Interviewer: A lone tyrosine sits among acidic side chains at this site on a DUF2283 domain-containing protein from Mycobacteriaceae.

The target sequence is: MTRARIEVDHSARAAYIDLGTESRGVASTVEVSPTINVDLDEFGMAVGVELLSLSLRSLPLADLWAKCHFRDEHAALIEENLPAILELLAGGQVSSATQGETSSVGGFQLA

The starting minibinder is: SLKGFSVEEAIKIVTNYLIAKGVDPEVARAVLRDSKFRRMVNRIKKKIVNSSLSSEEAMKEFKKEAFDLADEFVKKYRELLEKKKKELQ

Predicted starting complex, target first:
Amino acid sequence: MTRARIEVDHSARAAYIDLGTESRGVASTVEVSPTINVDLDEFGMAVGVELLSLSLRSLPLADLWAKCHFRDEHAALIEENLPAILELLAGGQVSSATQGETSSVGGFQLA
Amino acid sequence: SLKGFSVEEAIKIVTNYLIAKGVDPEVARAVLRDSKFRRMVNRIKKKIVNSSLSSEEAMKEFKKEAFDLADEFVKKYRELLEKKKKELQ
């Protein structure tokens, strides 16, 4: 059971995947690409992924897994929800199978 | 150039501001580790880097926005730490 969620800020043209706040906060940030950052706790485990562009049509999952430590359940949640995540970035609705639409700010829980 | 500064450089700029302002180290550490604060700083940086501002103007605008945000979070954590102190008395 996880409380991972994604939020989109249309004015900042950015989105954030919050993987759940069990950590002691953000100790460092890895810039995976010019538009993708991963926030790490003091143990080097990913606690969030920031997408600094809403124009992304894919995520470089192999690079993410190679460069940053994600818990297996968090990596699975991102992979399972990838179509819905990309649709949200494009301004579309979340997949009708599991999540409803959100307000003008945008967002949903990944599971 | 100044418009190409990294996430860690952006955080360092805010860190130096908090030190210069004399913010309690415990409060400053809490602010700098807050994921919402860091997320918002990163978004300010991206907005400014992608703007039409010159490098000099971009840095000035980044500092203005980031320092205002930092002041808000300092107030938040001062209040939280003061509340915690009262609960321990």

How do they meet?

Designer: Every structure here, like every gain or loss, is a computational estimate and not a measurement. On the binder's first helix, Val7 and Glu8 lie against target Thr29 and Glu31. From its third helix, Arg39 rests on that tyrosine, target Tyr16, while Arg43 forms salt bridges with target Asp9 and Glu50.

Interviewer: What comes of mutating binder Val7 to Leu, Glu8 to Arg, Arg38 to Asp and Arg39 to Tyr?

Designer: Val7 contacts target Thr29 and Glu31, Glu8 and Arg38 hydrogen-bond to Thr29, and Arg39 pairs with target Glu7. The variant is a far poorer predicted binder, with no reliable placement. Removing two arginines near an acidic surface may contribute.

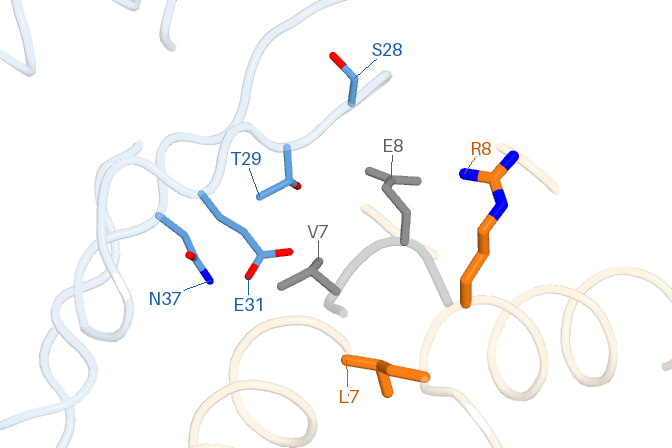
Val7 to Leu and Glu8 to Arg, overlaid on the earlier pose, with old side chains gray, new ones orange, and target Thr29 and Glu31 blue. In every panel, a dashed line is a polar contact in that particular model; the description keeps to bonds found in a majority of the models.

Interviewer: And Lys47 to Phe with Leu81 to Val?

Designer: Neither original residue touches the target consistently. This is a better predicted binder and becomes the running best. The replacements make no steady contact either, though binder Arg43 gains packing against target Glu50 and binder Asn42 loses its hydrogen bond there. The contacts don't explain the gain.

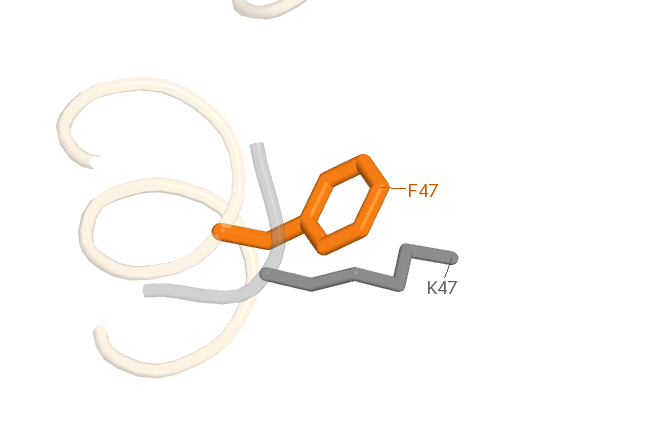
Lys47 to Phe, with no target residue near enough to draw.

Interviewer: On that background, what about Arg33 to Gln and Arg43 to Tyr?

Designer: Arg33, on the second helix, bonds to the target backbone at Arg24 and Val26 and pairs with target Glu42. Arg43 bridges target Asp9 and Glu50. The result is a much poorer predicted binder whose position is uncertain, possibly because both sets of salt bridges go at once.

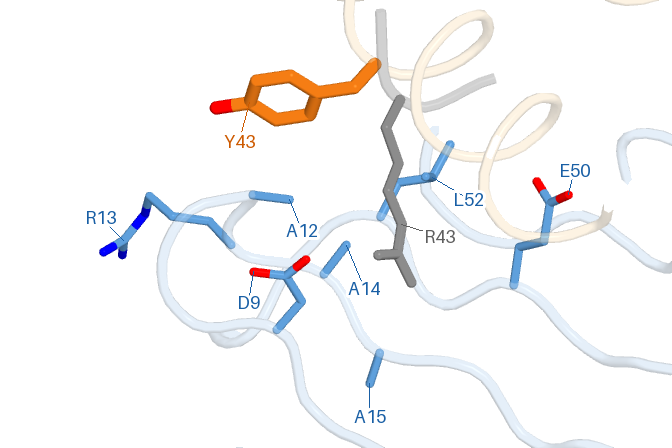
Arg43 to Tyr beside target Asp9, Ala14 and Glu50.

Interviewer: How about Ser6 to Asp, Glu8 to Tyr, Arg33 to Tyr and Arg43 to Leu?

Designer: Ser6, in a loop, grazes target Glu31, Glu8 now lacks a steady partner, and both arginines hold their salt bridges. This variant is a far poorer predicted binder and has no dependable pose. Placing an aspartate near target Glu31 could add repulsion to the loss of those bridges.

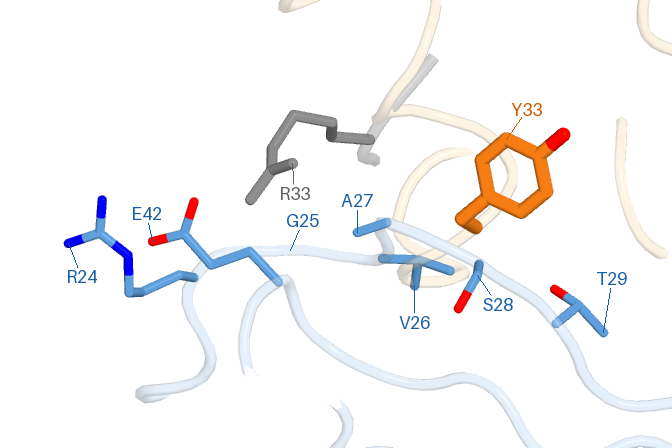
Arg33 to Tyr, overlaid on the earlier pose near target Arg24, Val26 and Glu42.

Interviewer: What happens with Ser6 to Asn and Lys46 to Asn?

Designer: Ser6 only brushes target Glu31, whereas Lys46, on the third helix, lies against target Leu52 and bonds to its backbone. The pair gives a much poorer predicted binder, with no clear docking. Asparagine may be too short to reach that backbone.

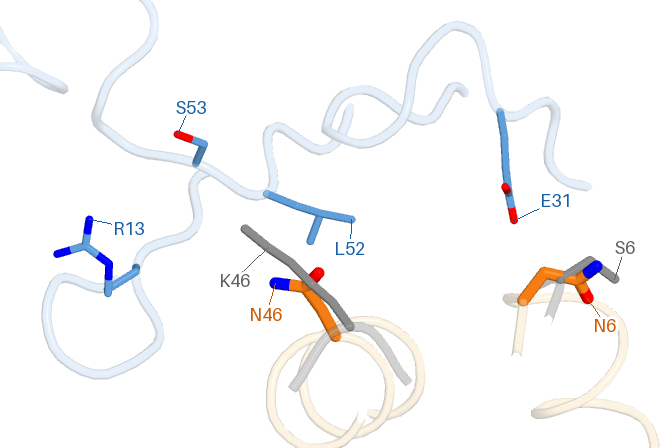
Lys46 to Asn and Ser6 to Asn, with target Glu31 and Leu52.

Interviewer: And Glu8 to Tyr with Arg39 to Trp?

Designer: Glu8 has no lasting contact, but Arg39 pairs with target Glu7 and leans on target Tyr16 and Glu50. This is a far poorer predicted binder, and its interface is unresolved. A bulky neutral ring probably suits those acidic neighbours less than a flexible cation does.

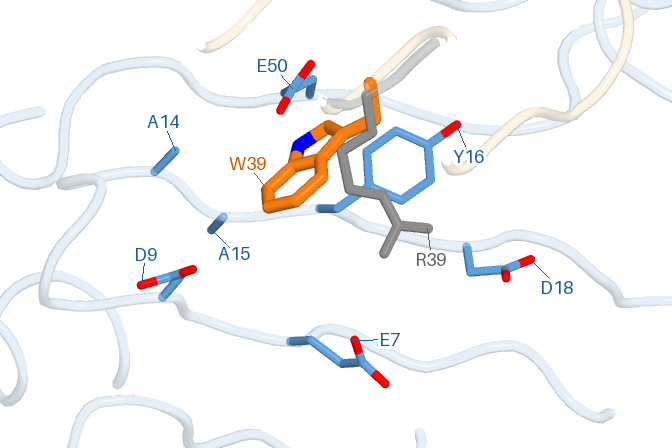
Arg39 to Trp, overlaid on the earlier pose near target Glu7, Tyr16 and Glu50.

Interviewer: What about Arg33 to Pro and Arg43 to Gln?

Designer: Arg33 holds the target backbone and Glu42, and Arg43 holds target Asp9 and Glu50. Replacing them makes a much poorer predicted binder that cannot be placed reliably. Both charges go, and proline, lacking an amide hydrogen, may also disturb the second helix.

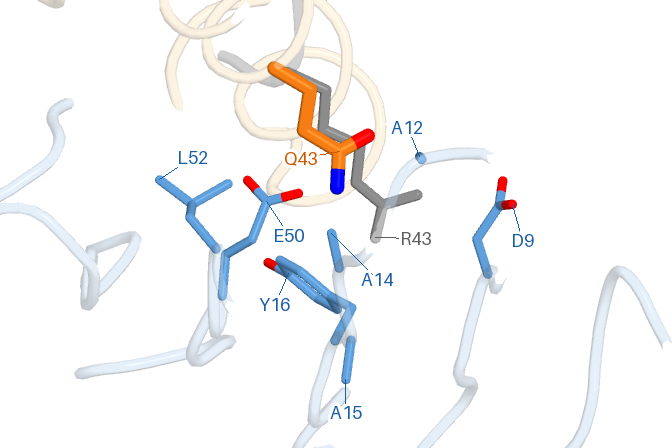
Arg43 to Gln, overlaid on the earlier pose near target Asp9 and Glu50.

Interviewer: How does Ser35 to Ile with Lys46 to Gln fare?

Designer: Ser35, on the third helix, skims target Tyr16 and Val26, while Lys46 engages target Leu52. It is a far poorer predicted binder, without a settled pose. Position 46 may need its positive charge, although crowding by isoleucine is also possible.

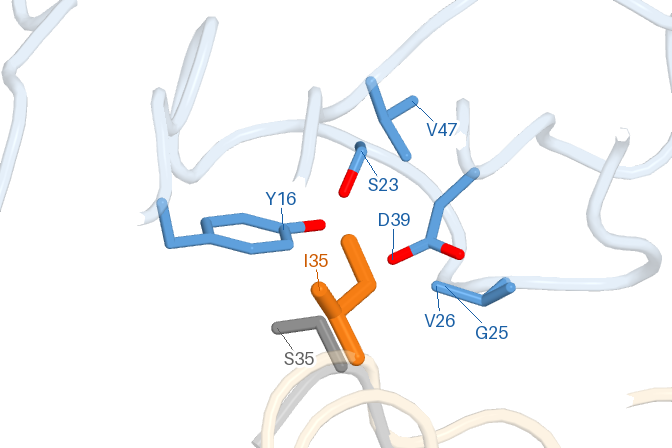
Ser35 to Ile, overlaid on the earlier pose near target Tyr16 and Val26.

Interviewer: And Glu8 to Asp, Asn42 to Lys, Lys46 to Arg and Ile48 to Val?

Designer: Glu8 and Ile48 have no steady partners, Asn42 lightly touches target Thr29, Asn37, Asp39 and Glu50, and Lys46 holds target Leu52. The variant is a far better predicted binder, and all four mutations enter the running best.

Lys42 forms salt bridges with target Asp39 and Glu50. Arg46 bonds to the target backbone at Ala12, Arg13 and Leu52, while Asp8 meets target Ser28 and bonds to the backbone of Thr29. Binder Arg38 loses a hydrogen bond and Arg43 some packing. A cation between two acids and arginine's extra hydrogen-bond donors plausibly outweigh that, but no single mutation can take the credit.

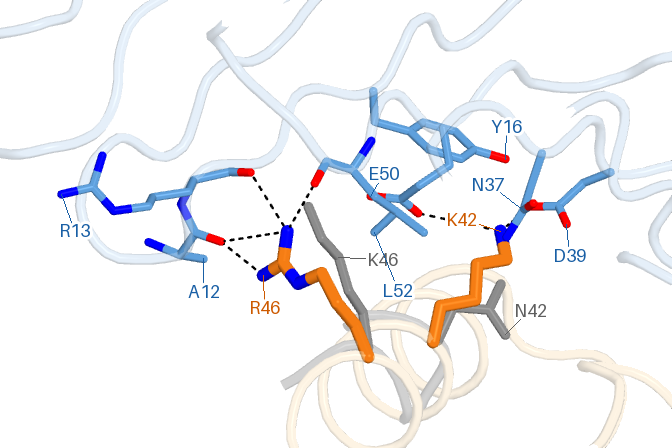
Lys46 to Arg and Asn42 to Lys, with target Ala12, Asp39, Glu50 and Leu52.

Interviewer: From there, what do Ser6 to Ala and Arg38 to Tyr do?

Designer: Ser6 still grazes target Glu31, and Arg38 rests against target Val26. They yield a much poorer predicted binder with no trustworthy placement. A rigid ring may fit there less easily than arginine, or the lost charge may matter.

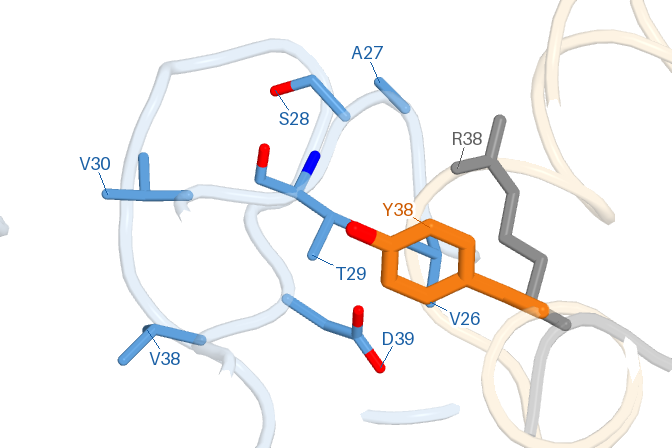
Arg38 to Tyr, overlaid on the earlier pose near target Val26, Thr29 and Asp39.

Interviewer: What about Asp8 to Gln, Ser35 to Ile, Lys42 to Tyr and Arg46 to Ile?

Designer: Asp8 and Arg46 bond to the target backbone, Ser35 skims target Val26, and Lys42 bridges target Asp39 and Glu50. This is a far poorer predicted binder, lacking a clear pose. Tyrosine cannot form salt bridges and isoleucine's side chain cannot hydrogen-bond, which likely contributes.

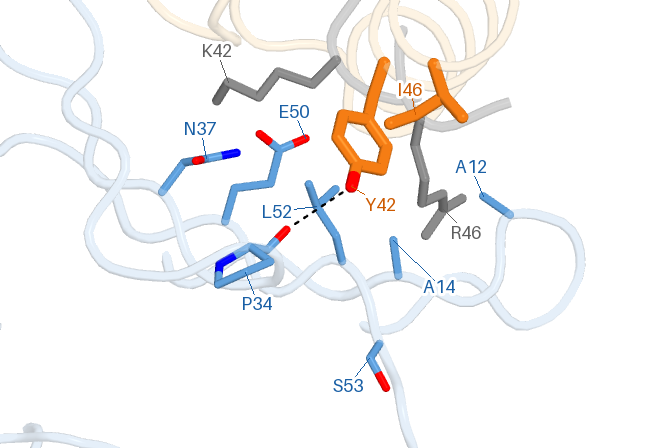
Lys42 to Tyr and Arg46 to Ile, with target Ala12, Glu50 and Leu52.

Interviewer: And Ser6 to Thr with Arg43 to His?

Designer: Ser6 brushes target Glu31, while Arg43 pairs with target Asp9 and touches Ala12. The outcome is a better predicted binder, so both mutations join the running best.

Thr6 remains marginal, and His43 nestles against target Ala12 and Leu52, bonding to the Ala12 backbone. The pose shifts: binder Arg39 leaves target Glu7 and Tyr16 for Asp9 and Ala12, and binder Arg33 loses its backbone bond to target Val26. Histidine may work because it fits compactly while Arg39 takes over the salt bridge, though threonine's share is unknown.

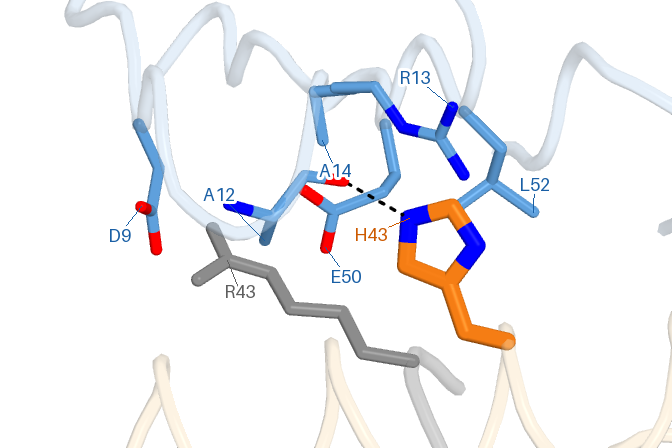
Arg43 to His beside target Asp9, Ala12 and Leu52.

Interviewer: What follows from Phe5 to Leu, Thr6 to Val, Val7 to Phe and Asp8 to Asn?

Designer: Phe5 and Thr6 make little or no contact, but Val7 and Asp8 lie along target Ser28, Thr29 and Glu31, each making a hydrogen bond. The variant is a much poorer predicted binder, with uncertain docking. Phenylalanine's bulk might push the first helix off that strand.

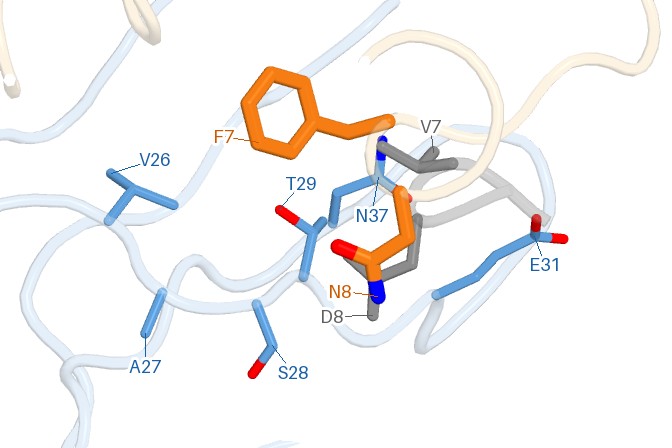
Val7 to Phe and Asp8 to Asn, with target Ser28, Thr29 and Glu31.

Interviewer: How about Val23 to Ile, Arg33 to Gln, His43 to Asn and Lys84 to Leu?

Designer: Val23 and Lys84 have no steady contacts, Arg33 grazes target Arg24, and His43 sits against target Ala12 and Leu52. This gives a far poorer predicted binder. In its shifted pose, Gln33 bonds to target Val26 and binder Arg46 regains contacts, but Asn43 hardly reaches the target and binder Arg39 abandons target Asp9 for Tyr16. Those losses probably outweigh the gains.

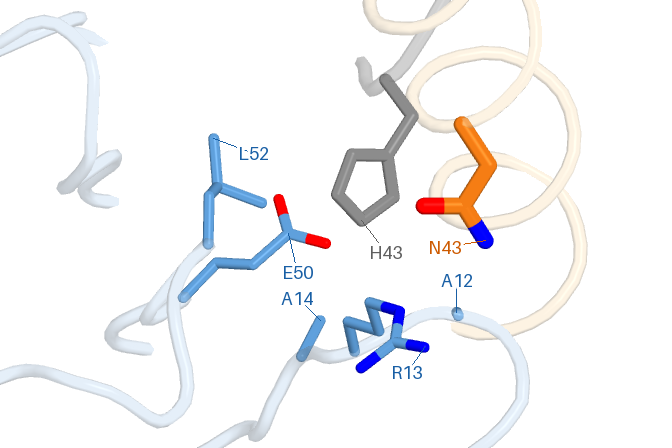
His43 to Asn beside target Ala12, Glu50 and Leu52.

Interviewer: And Val7 to His, Arg39 to Lys, Lys42 to Asn and Lys45 to Tyr?

Designer: Val7 and Lys45 both engage target Glu31, Arg39 bridges target Asp9 and Glu50, and Lys42 bridges target Asp39 and Glu50. A much poorer predicted binder results, with no reliable interface. Losing two cations that face acids is a plausible cause.

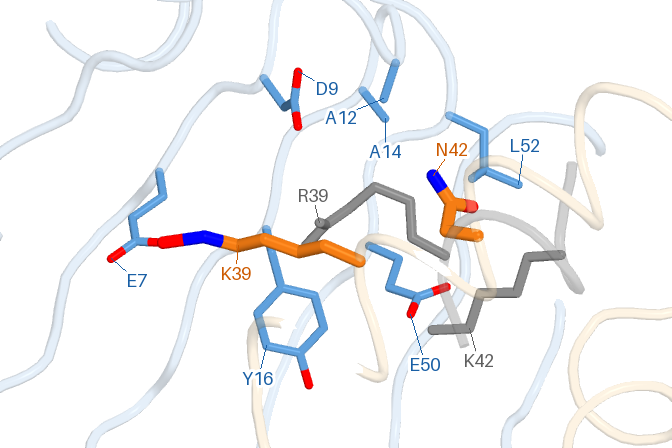
Arg39 to Lys and Lys42 to Asn, with target Asp9, Tyr16 and Glu50.

Interviewer: What about Lys42 to Asn with Arg46 to Val?

Designer: Lys42 holds its two salt bridges, while Arg46 now only skims target Pro34, Thr35 and Leu52. This is a far poorer predicted binder without a definite pose. The missing bridges offer the simplest explanation, though valine may contribute.

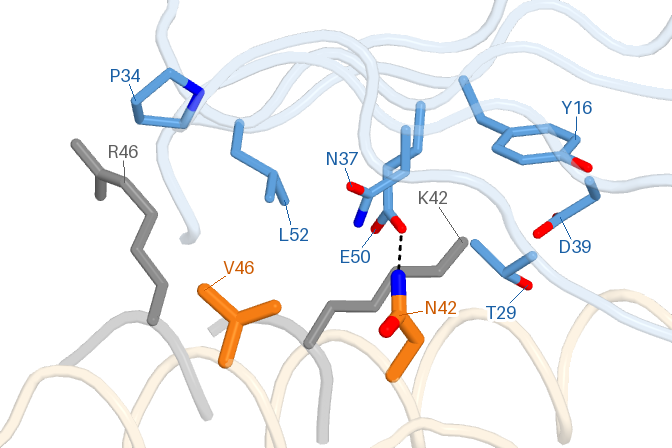
Lys42 to Asn and Arg46 to Val, with target Asp39, Glu50 and Leu52.

Interviewer: How does Val7 to Thr with Arg46 to Met compare?

Designer: Val7 rests on target Thr29 and Glu31, and Arg46 lightly touches the target's loops. It is a much poorer predicted binder, and its placement is unclear. Threonine adds polarity to a packing contact and methionine removes a charge, so either could be responsible.

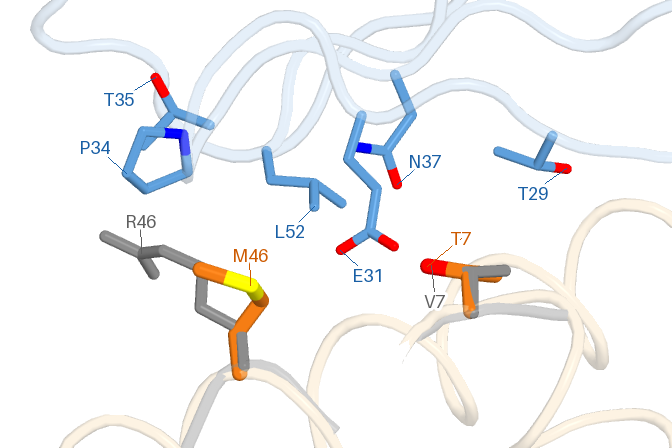
Arg46 to Met and Val7 to Thr, overlaid on the earlier pose near target Thr29, Glu31 and Leu52.

Interviewer: And Lys42 to Arg with Arg46 to Ser?

Designer: Lys42 bridges its acids while fitting against target Asn37 and Leu52, and Arg46 stays peripheral. The variant is a far poorer predicted binder with no convincing pose. Arginine may not fit lysine's space, or the charge at 46 may matter more than its contacts suggest.

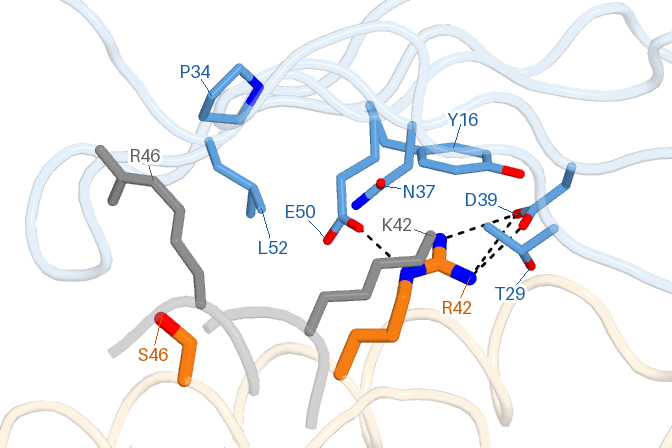
Lys42 to Arg and Arg46 to Ser, with target Asn37, Asp39 and Glu50.

Interviewer: Which design comes out best overall?

Designer: The one carrying Ser6 to Thr, Glu8 to Asp, Asn42 to Lys, Arg43 to His, Lys46 to Arg, Lys47 to Phe, Ile48 to Val and Leu81 to Val. It is a far better predicted binder than the start, with a confidently modelled interface.

Its sequence is: SLKGFTVDEAIKIVTNYLIAKGVDPEVARAVLRDSKFRRMVKHIKRFVVNSSLSSEEAMKEFKKEAFDLADEFVKKYRELVEKKKKELQ

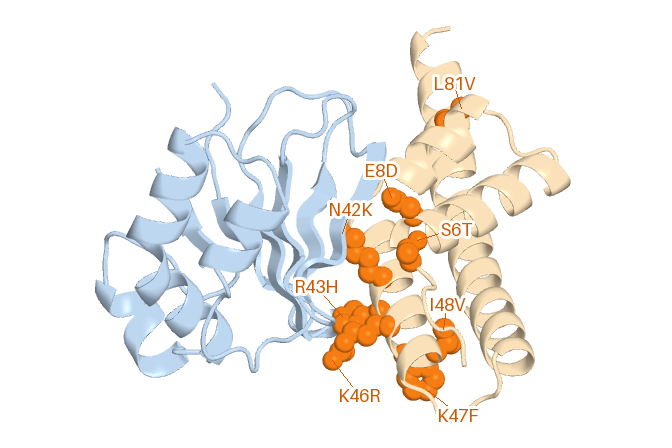
The final complex, with the target pale blue, the binder pale orange and side chains that differ from the start as orange spheres.

Interviewer: So what does this target want from a binder?

Designer: The predictions favor a positively charged third helix facing the target's acids: Arg39 for target Asp9 and Glu50, Lys42 for target Asp39 and Glu50, and Lys45 for target Glu31. Alongside these, they favor binder His43 against target Ala12 and Leu52, binder Arg38 against target Val26, and a long cation at binder position 46. On the first helix, compact Val7 and short, polar Asp8 suit the target strand around Thr29.

They disfavor variants with aromatic rings at binder positions 7, 38, 39 or 42, or with neutral replacements for Lys42 or Arg46. Because every mutation comes with others, each preference remains an inference from combinations.